Interviewer: A tryptophan sits among the strands of this site, with methionines and arginines nearby. The target is an FBP domain-containing protein from Alphaproteobacteria, possibly just one domain of it: MDALCPAEIRAAFPRHERRRVVLPIEPRWAQLDFLGWIHRSGHLGFVVCRTDNGPTGLVLERHVARAPGQRRLMCDICCTLHAQGGVATFTRWNRTQMRARSHMLCADLRCSLYVRELIKTDCIQMAETITRGEKIARLNDNMRRFLGTMTFADGEPKK

The starting design is a 91-residue minibinder: QKREFRFEIVSGGKEYPLTFVAEDSPGAPLAFKLAKAFAEAFSEADDEDERERLMAFMREALAELSKLGVDSEEDRDKYVAAFKDRWRRLQ

Computed backbone of the complex, before any changes:
Amino acid sequence: MDALCPAEIRAAFPRHERRRVVLPIEPRWAQLDFLGWIHRSGHLGFVVCRTDNGPTGLVLERHVARAPGQRRLMCDICCTLHAQGGVATFTRWNRTQMRARSHMLCADLRCSLYVRELIKTDCIQMAETITRGEKIARLNDNMRRFLGTMTFADGEPKK
Amino acid sequence: QKREFRFEIVSGGKEYPLTFVAEDSPGAPLAFKLAKAFAEAFSEADDEDERERLMAFMREALAELSKLGVDSEEDRDKYVAAFKDRWRRLQ
């Protein structure tokens, strides 16, 4: 993705959430489809994505599943399989609509790096017949759906 | 007055909705904690059968909670922990 300066990253978030945002250190923009990072507390995740209307930022409540076992979980954006601790639930609340929505994503939000095989996973991935370029396109399609879901863009109740 | 709080998990292009009814002001913080607890349990489910059992469990448990009119702020974490323990015992 094209680089964003620190001011653009902060401005992507709603004003009432900006004080919670701690900026990431020196992203490798050429390797990213979206910018994602985790707050030092472990309880928040941040996502910034370029859209037709400019950069959009989300603050997400993060919860890593704490279950022993050999079960594999899949990220909703990049479809990467992870062992326990590699996936977290990310939740966003809409107080106007009294709705909460959650997605299971890579716990570190480094989806772009996993699909490019720039970082290792801790489990065997499913064999697929699609190319890396097609996996990146799928990531971007899933990212657009994710933004629509987590911004509650599916609309207001009708009268 | 009472409001409807909606919790949704989106996974694999499917939506898994739940509803909780409570008084607006004290109910909203509890609804948020329940949404987080649901998302955690859902992420720990092994397969679609376990997800469906979790959905049935959560629908029943939330309906009971809605009837009780629980609006207490004192024991919200205990309430959520009790839900988690009850679910684990049914596994």

How do they meet?

Designer: The binder's first strand pairs with the target's strand from M98 to S102, while its first helix lies across target residues E61, H63, T89, W93 and M104. Every structure and outcome here comes from computation, with nothing measured in a lab.

Interviewer: I claim the binder mutant R3→F/E8→N/V10→I and the starting design bind about equally. True or false?

Designer: False; it is predicted to bind worse. F3 gives up R3's contact with the target's M98. N8 keeps the backbone pairing but loses E8's salt bridges to target R99 and R101, while I10 behaves much like valine. Either loss could be responsible.

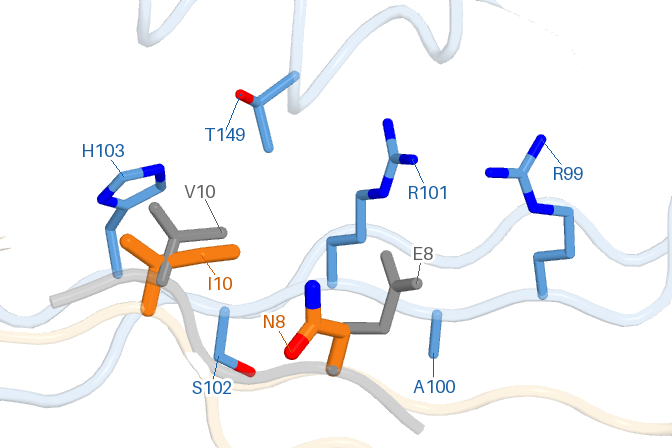
E8→N and V10→I near target R99, R101 and H103, with old side chains gray, new ones orange and target residues blue. In every panel, a dashed line is a polar contact in that particular model; the discussion ignores those that don't recur across predictions.

Interviewer: Tell me whether F32→M/F42→S gains or loses affinity.

Designer: It loses a great deal of predicted affinity, and the binder can no longer be placed reliably. F32 lay against the target's E61 and W93, and F42 against its M104. Removing both rings may undermine the helix's seating or the binder's own fold, but there is no trustworthy structure to tell us.

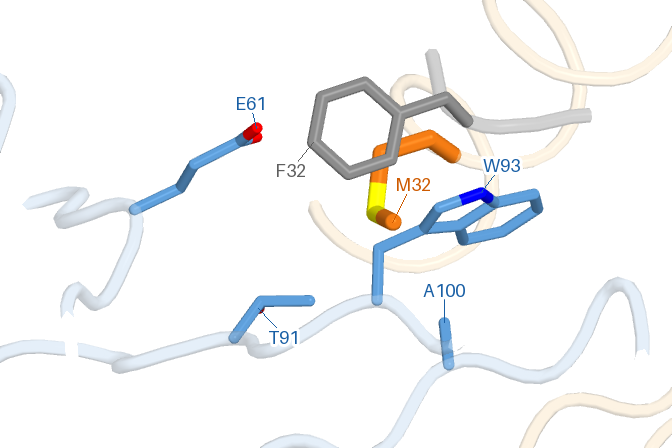
F32→M near target E61, T91 and W93.

Interviewer: Tighter or looser binding after S25→E/A39→I?

Designer: Tighter, by prediction, so this becomes the running best. Position 25 stays clear of the target. In the binder's helix, A39 touched target T89, and isoleucine also reaches T91, plausibly filling space over the threonines' methyl groups. Binder S43 gains a hydrogen bond to T89, and I9 and S11 settle against target S102 and M104, although the salt bridges to E61 and R99 lapse.

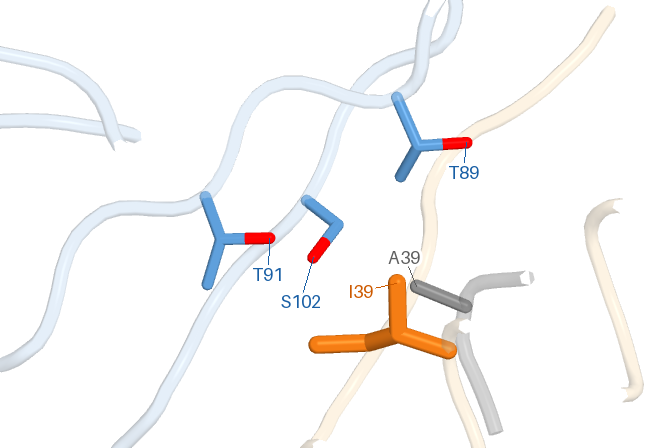
A39→I near target T89, T91 and S102.

Interviewer: Does I9→A/E44→Q disrupt association with the target?

Designer: Yes, modelled association weakens. In the binder's strand, alanine only grazes target S102, where isoleucine sat firmly. At the helix end, Q44 shifts its hydrogen bond from the backbone of target R66 to that of V64. Binder I39 also slips off T89, so poorer packing may contribute.

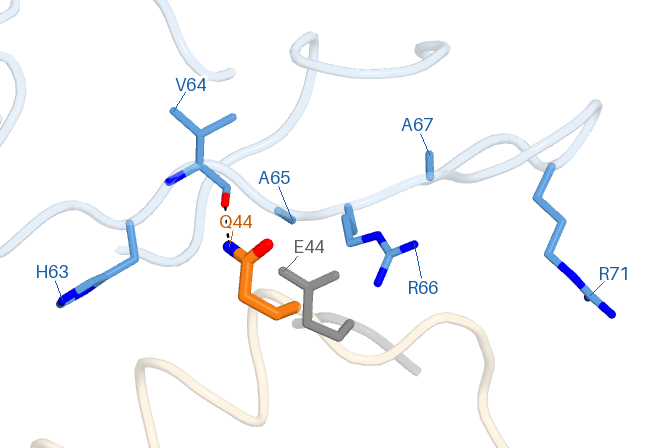
E44→Q near target V64, A65 and R66.

Interviewer: R6→H/E44→D/R51→F binds about as well as the running best. True or false?

Designer: False; the prediction is far worse. H6 preserves the strand pairing and removes a positive charge beside target R99. D44 keeps the hydrogen bond to R66's backbone but leaves A65, and F51, in the binder's second helix, meets target R71. These contacts don't explain so large a drop.

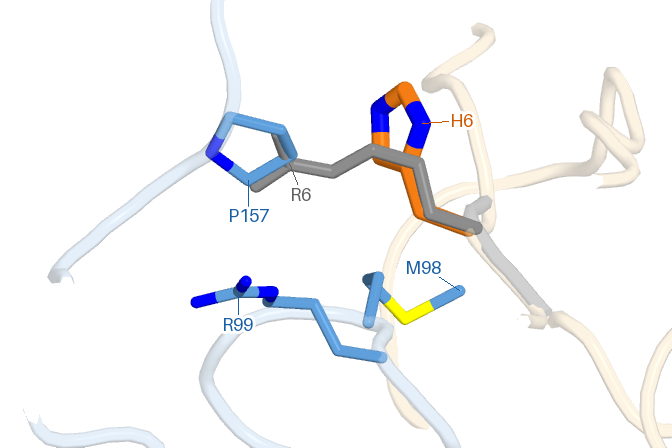
R6→H near target M98, R99 and P157.

Interviewer: Does V10→F/F32→E gain or lose affinity?

Designer: It gains predicted affinity and becomes the running best. F10 keeps valine's contact with target H103, reaches R101 and T149, and extends the backbone pairing to M104. E32 still rests against target W93 and adds a salt bridge to R95. Both look useful, though their shares can't be separated.

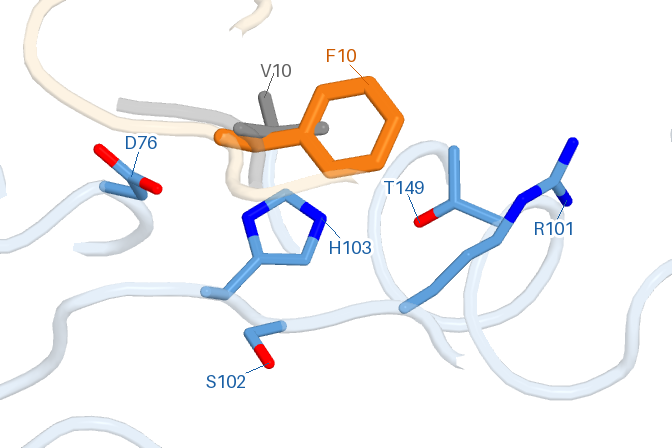
V10→F near target R101, H103 and T149.

Interviewer: Tighter or looser after E4→L/R6→E/F7→V?

Designer: Neither, really, in the prediction, so the running best stays. E6 replaces a likely repulsion from target R99 with salt bridges to R99 and K158, and V7 touches A100. But L4 surrenders E4's salt bridge to target K159. The gains and losses may cancel.

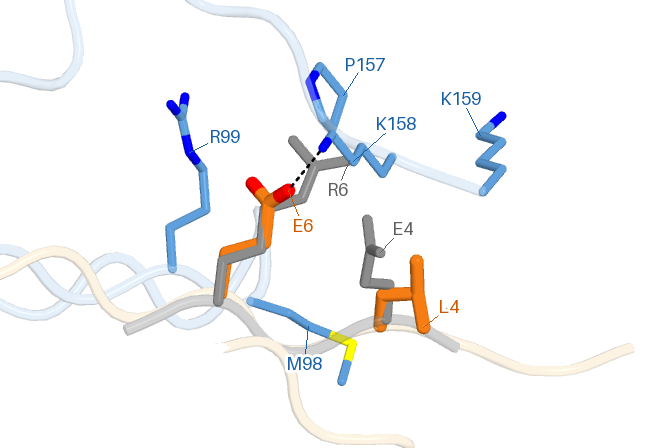
R6→E and E4→L near target R99, K158 and K159.

Interviewer: Does I39→L/A45→V disrupt association?

Designer: Yes, computed association suffers. In the running best, I39 spans target H63, T89 and T91, whereas leucine keeps only T89. V45, in the loop after the helix, merely brushes target R71 and L73. Isoleucine branches closer to the backbone, which may suit this surface. New salt bridges to R71 don't rescue the mutant.

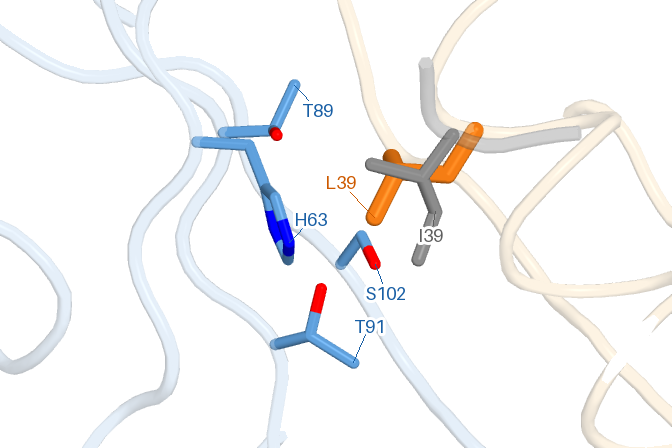
I39→L near target H63, T89 and T91.

Interviewer: I claim E8→D/D47→E and the running best bind about equally.

Designer: True, as predicted, and neither change is kept. The shorter D8 loses the salt bridges to target R99 and R101 but holds its backbone bonds to A100 and S102. Loop position 47 only skims R71 either way. Those bridges appear dispensable in this setting.

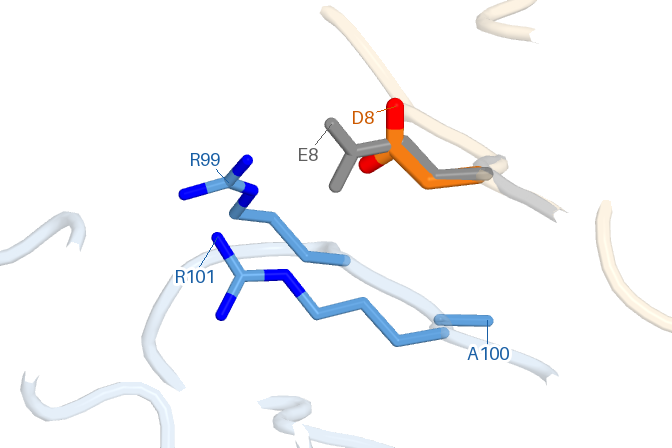
E8→D near target R99, A100 and R101.

Interviewer: Tell me whether G12→L/D46→F gains or loses affinity.

Designer: It loses predicted affinity. L12 keeps the backbone bond to target D76 and adds contact with M74, while F46 lies against R71 and bonds to it through the backbone. Added contacts don't explain a loss. Glycine and aspartate often suit turns, so these binder loops may resist bulky replacements.

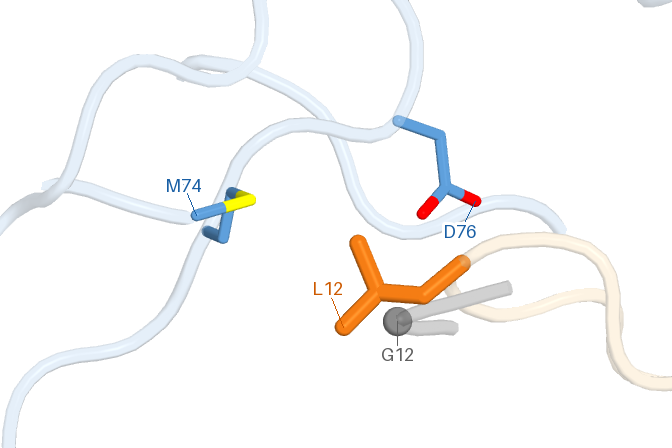
G12→L near target M74 and D76.

Interviewer: Tighter or looser after F10→L/K36→R/E44→D?

Designer: Tighter in the prediction, making this the running best. L10 gives up target R101 and T149 but retains H103 and the extended pairing. Where K36 hardly reached target E61, arginine forms a salt bridge and lies against W93, despite the nearby positive R95. D44 trades contact with A65 for a salt bridge and a backbone hydrogen bond to target R66, and binder E48 pairs with R71. Better charge matching is a plausible reason. D44 also appeared in a far weaker mutant, so its company evidently matters.

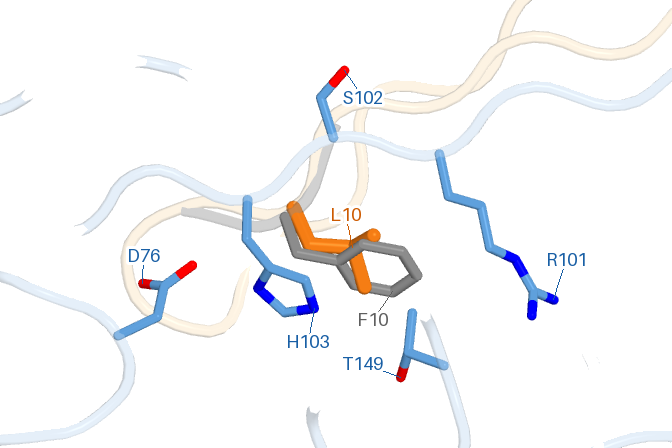
F10→L near target R101, H103 and T149.

Interviewer: Does E8→D/D47→L disrupt association?

Designer: Yes, modelled association is weaker. D8 again loses the bridge to target R101, L47 stays at the fringe of R71, and binder A45 loses its backbone bond to target Q84. Since D8 was tolerated alongside E47, I suspect the loss of the loop's acid, though the running best has also changed since then.

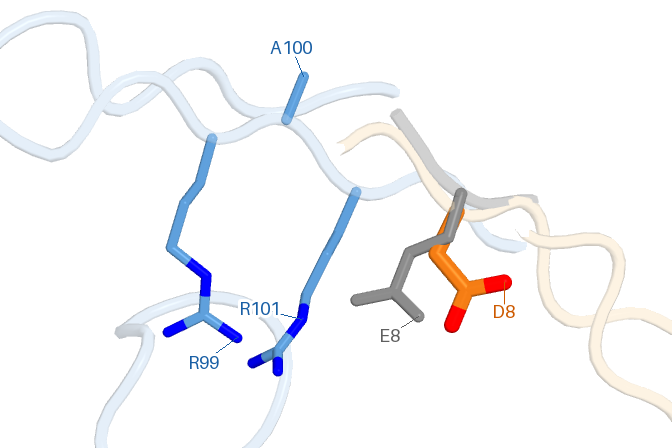
E8→D near target R99, A100 and R101.

Interviewer: L10→F/E40→H/D47→L matches the running best. True or false?

Designer: False; it is expected to bind worse. F10 recovers target R101 and T149, and H40 touches H63 as glutamate did. L47 makes no lasting contact, and binder S43 and A45 both lose their backbone bonds to target Q84. Phenylalanine served in an earlier running best, so the recurring D47→L is a suspect, though never tested alone.

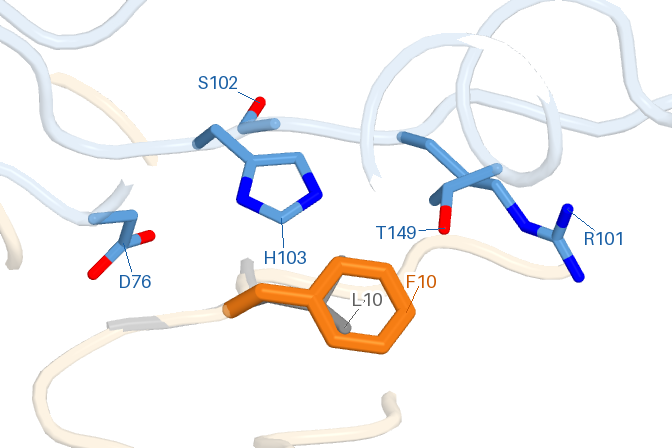
L10→F near target R101, H103 and T149.

Interviewer: Does L10→N/S11→F/D24→W gain or lose affinity?

Designer: It loses affinity in the model. N10 stays beside target H103 but drops the backbone pairing with M104. F11 adds contact with target L73 and W24 with M98, yet binder E48 and R51 let go of R71. The added aromatic surface apparently cannot offset those losses.

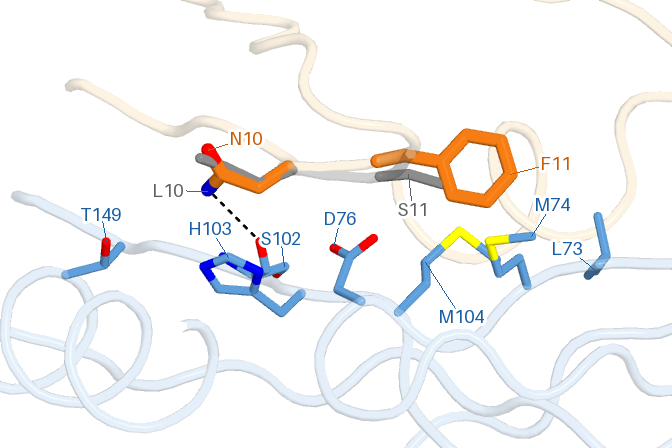
L10→N and S11→F near target L73, H103 and M104.

Interviewer: Tighter or looser after R3→G/A45→H/E48→M?

Designer: Much looser, by prediction. R3 touched target M98 and bonded to T96's backbone, A45 bonded to Q84, and E48 paired with R71. None of the replacements holds on to the target, and L10 loses its pairing with M104. Loosening both ends of the interface together may account for the size of the drop.

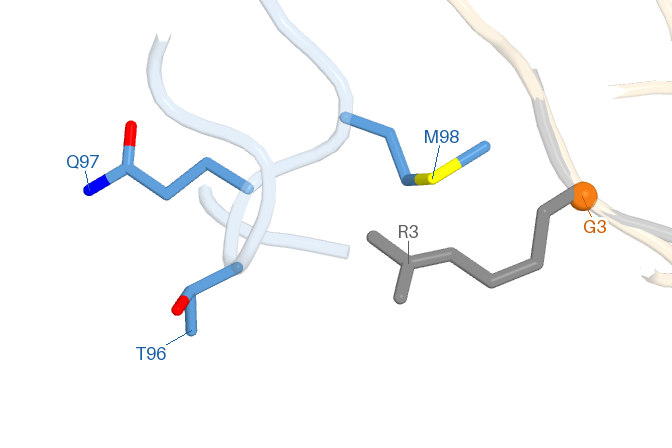
R3→G near target T96, Q97 and M98.

Interviewer: Does F5→M/D47→H disrupt association?

Designer: Yes, it is predicted to. M5 keeps the strand's contact with target M98 and adds W93, so nothing obvious is lost there. H47 sits clear of the target, while binder L10, A45 and E48 lose their bonds to M104, Q84 and R71. Again, removing the acid at 47 may unsettle the loop.

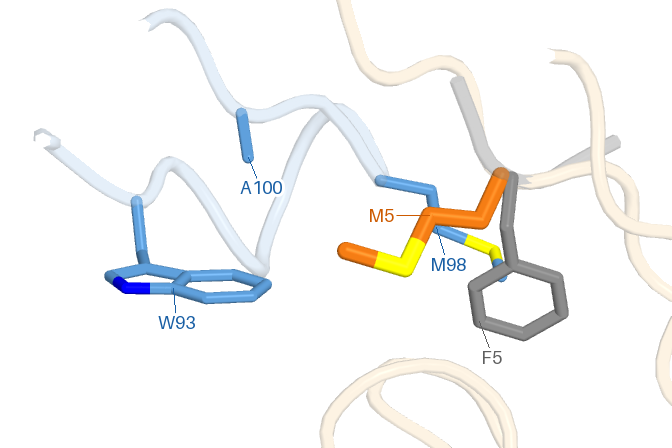
F5→M near target W93, M98 and A100.

Interviewer: I claim R3→I/E8→I/R36→Q binds about as well as the running best.

Designer: False; computed binding is worse. I3 keeps target M98 but loses the bond to T96. I8 preserves the strand pairing without the R101 salt bridge, and Q36 scarcely reaches E61 or W93. All three remove a charged side chain, and none can be singled out.

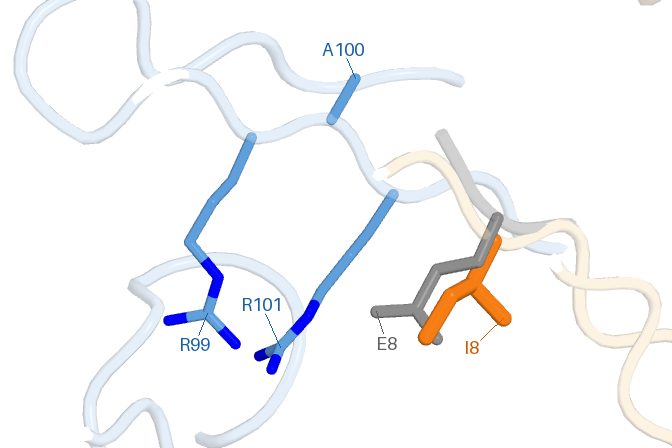
E8→I near target R99, A100 and R101.

Interviewer: Tell me whether E40→R/D46→N/E48→I gains or loses affinity.

Designer: Neither; predicted affinity is about unchanged. R40 keeps target H63 and bonds to V64's backbone, though it approaches the positive R66. N46 touches target P68 and bonds to R71 through its backbone. These gains may balance the loss of E48's salt bridge and the bonds to Q84 and M104. The running best stays.

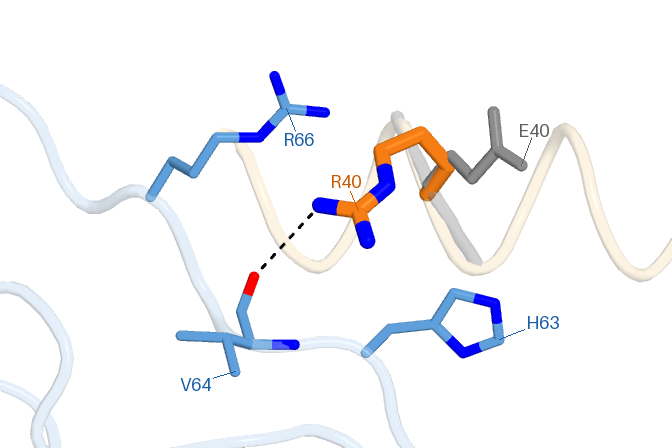
E40→R near target H63, V64 and R66.

Interviewer: Which design comes out best overall?

Designer: The one carrying V10→L/S25→E/F32→E/K36→R/A39→I/E44→D relative to the start. It is predicted to bind far better than the starting design, with a confidently modelled interface. Its sequence is: QKREFRFEILSGGKEYPLTFVAEDEPGAPLAEKLARAFIEAFSDADDEDERERLMAFMREALAELSKLGVDSEEDRDKYVAAFKDRWRRLQ

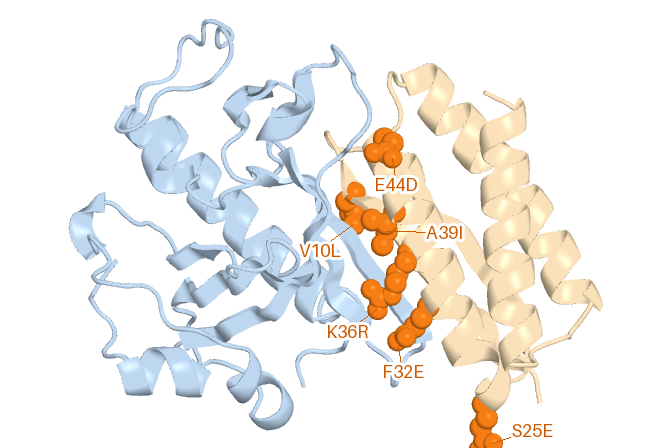
The whole final complex, with the target pale blue, the binder pale orange and side chains that differ from the start as orange spheres.

Interviewer: So what does this target want from a binder?

Designer: The predictions favor a strand and a helix working together, though changes always came in groups, so individual roles remain inferences. Binder positions 6, 8 and 10 pair through the backbone with target M98, A100, S102 and M104. Along that strand, favored choices are arginine at 3, reaching T96 and M98, isoleucine at 9 against S102, and leucine or phenylalanine at 10 beside H103.

On the helix, they favor isoleucine at 39 across target H63, T89 and T91, with phenylalanine retained at 42 against M104. Around these go matched charges: glutamate at 32 for R95, arginine at 36 for E61 and aspartate at 44 for R66, with both 32 and 36 also leaning on W93.

They argue against leucine at 39, bulky residues at loop positions 12, 45 and 46, losing the acid at 47, and stripping polar contacts from both ends at once. The salt bridges from 8 and 48 can be lost in some settings, and extra contact alone does not reliably improve predicted binding.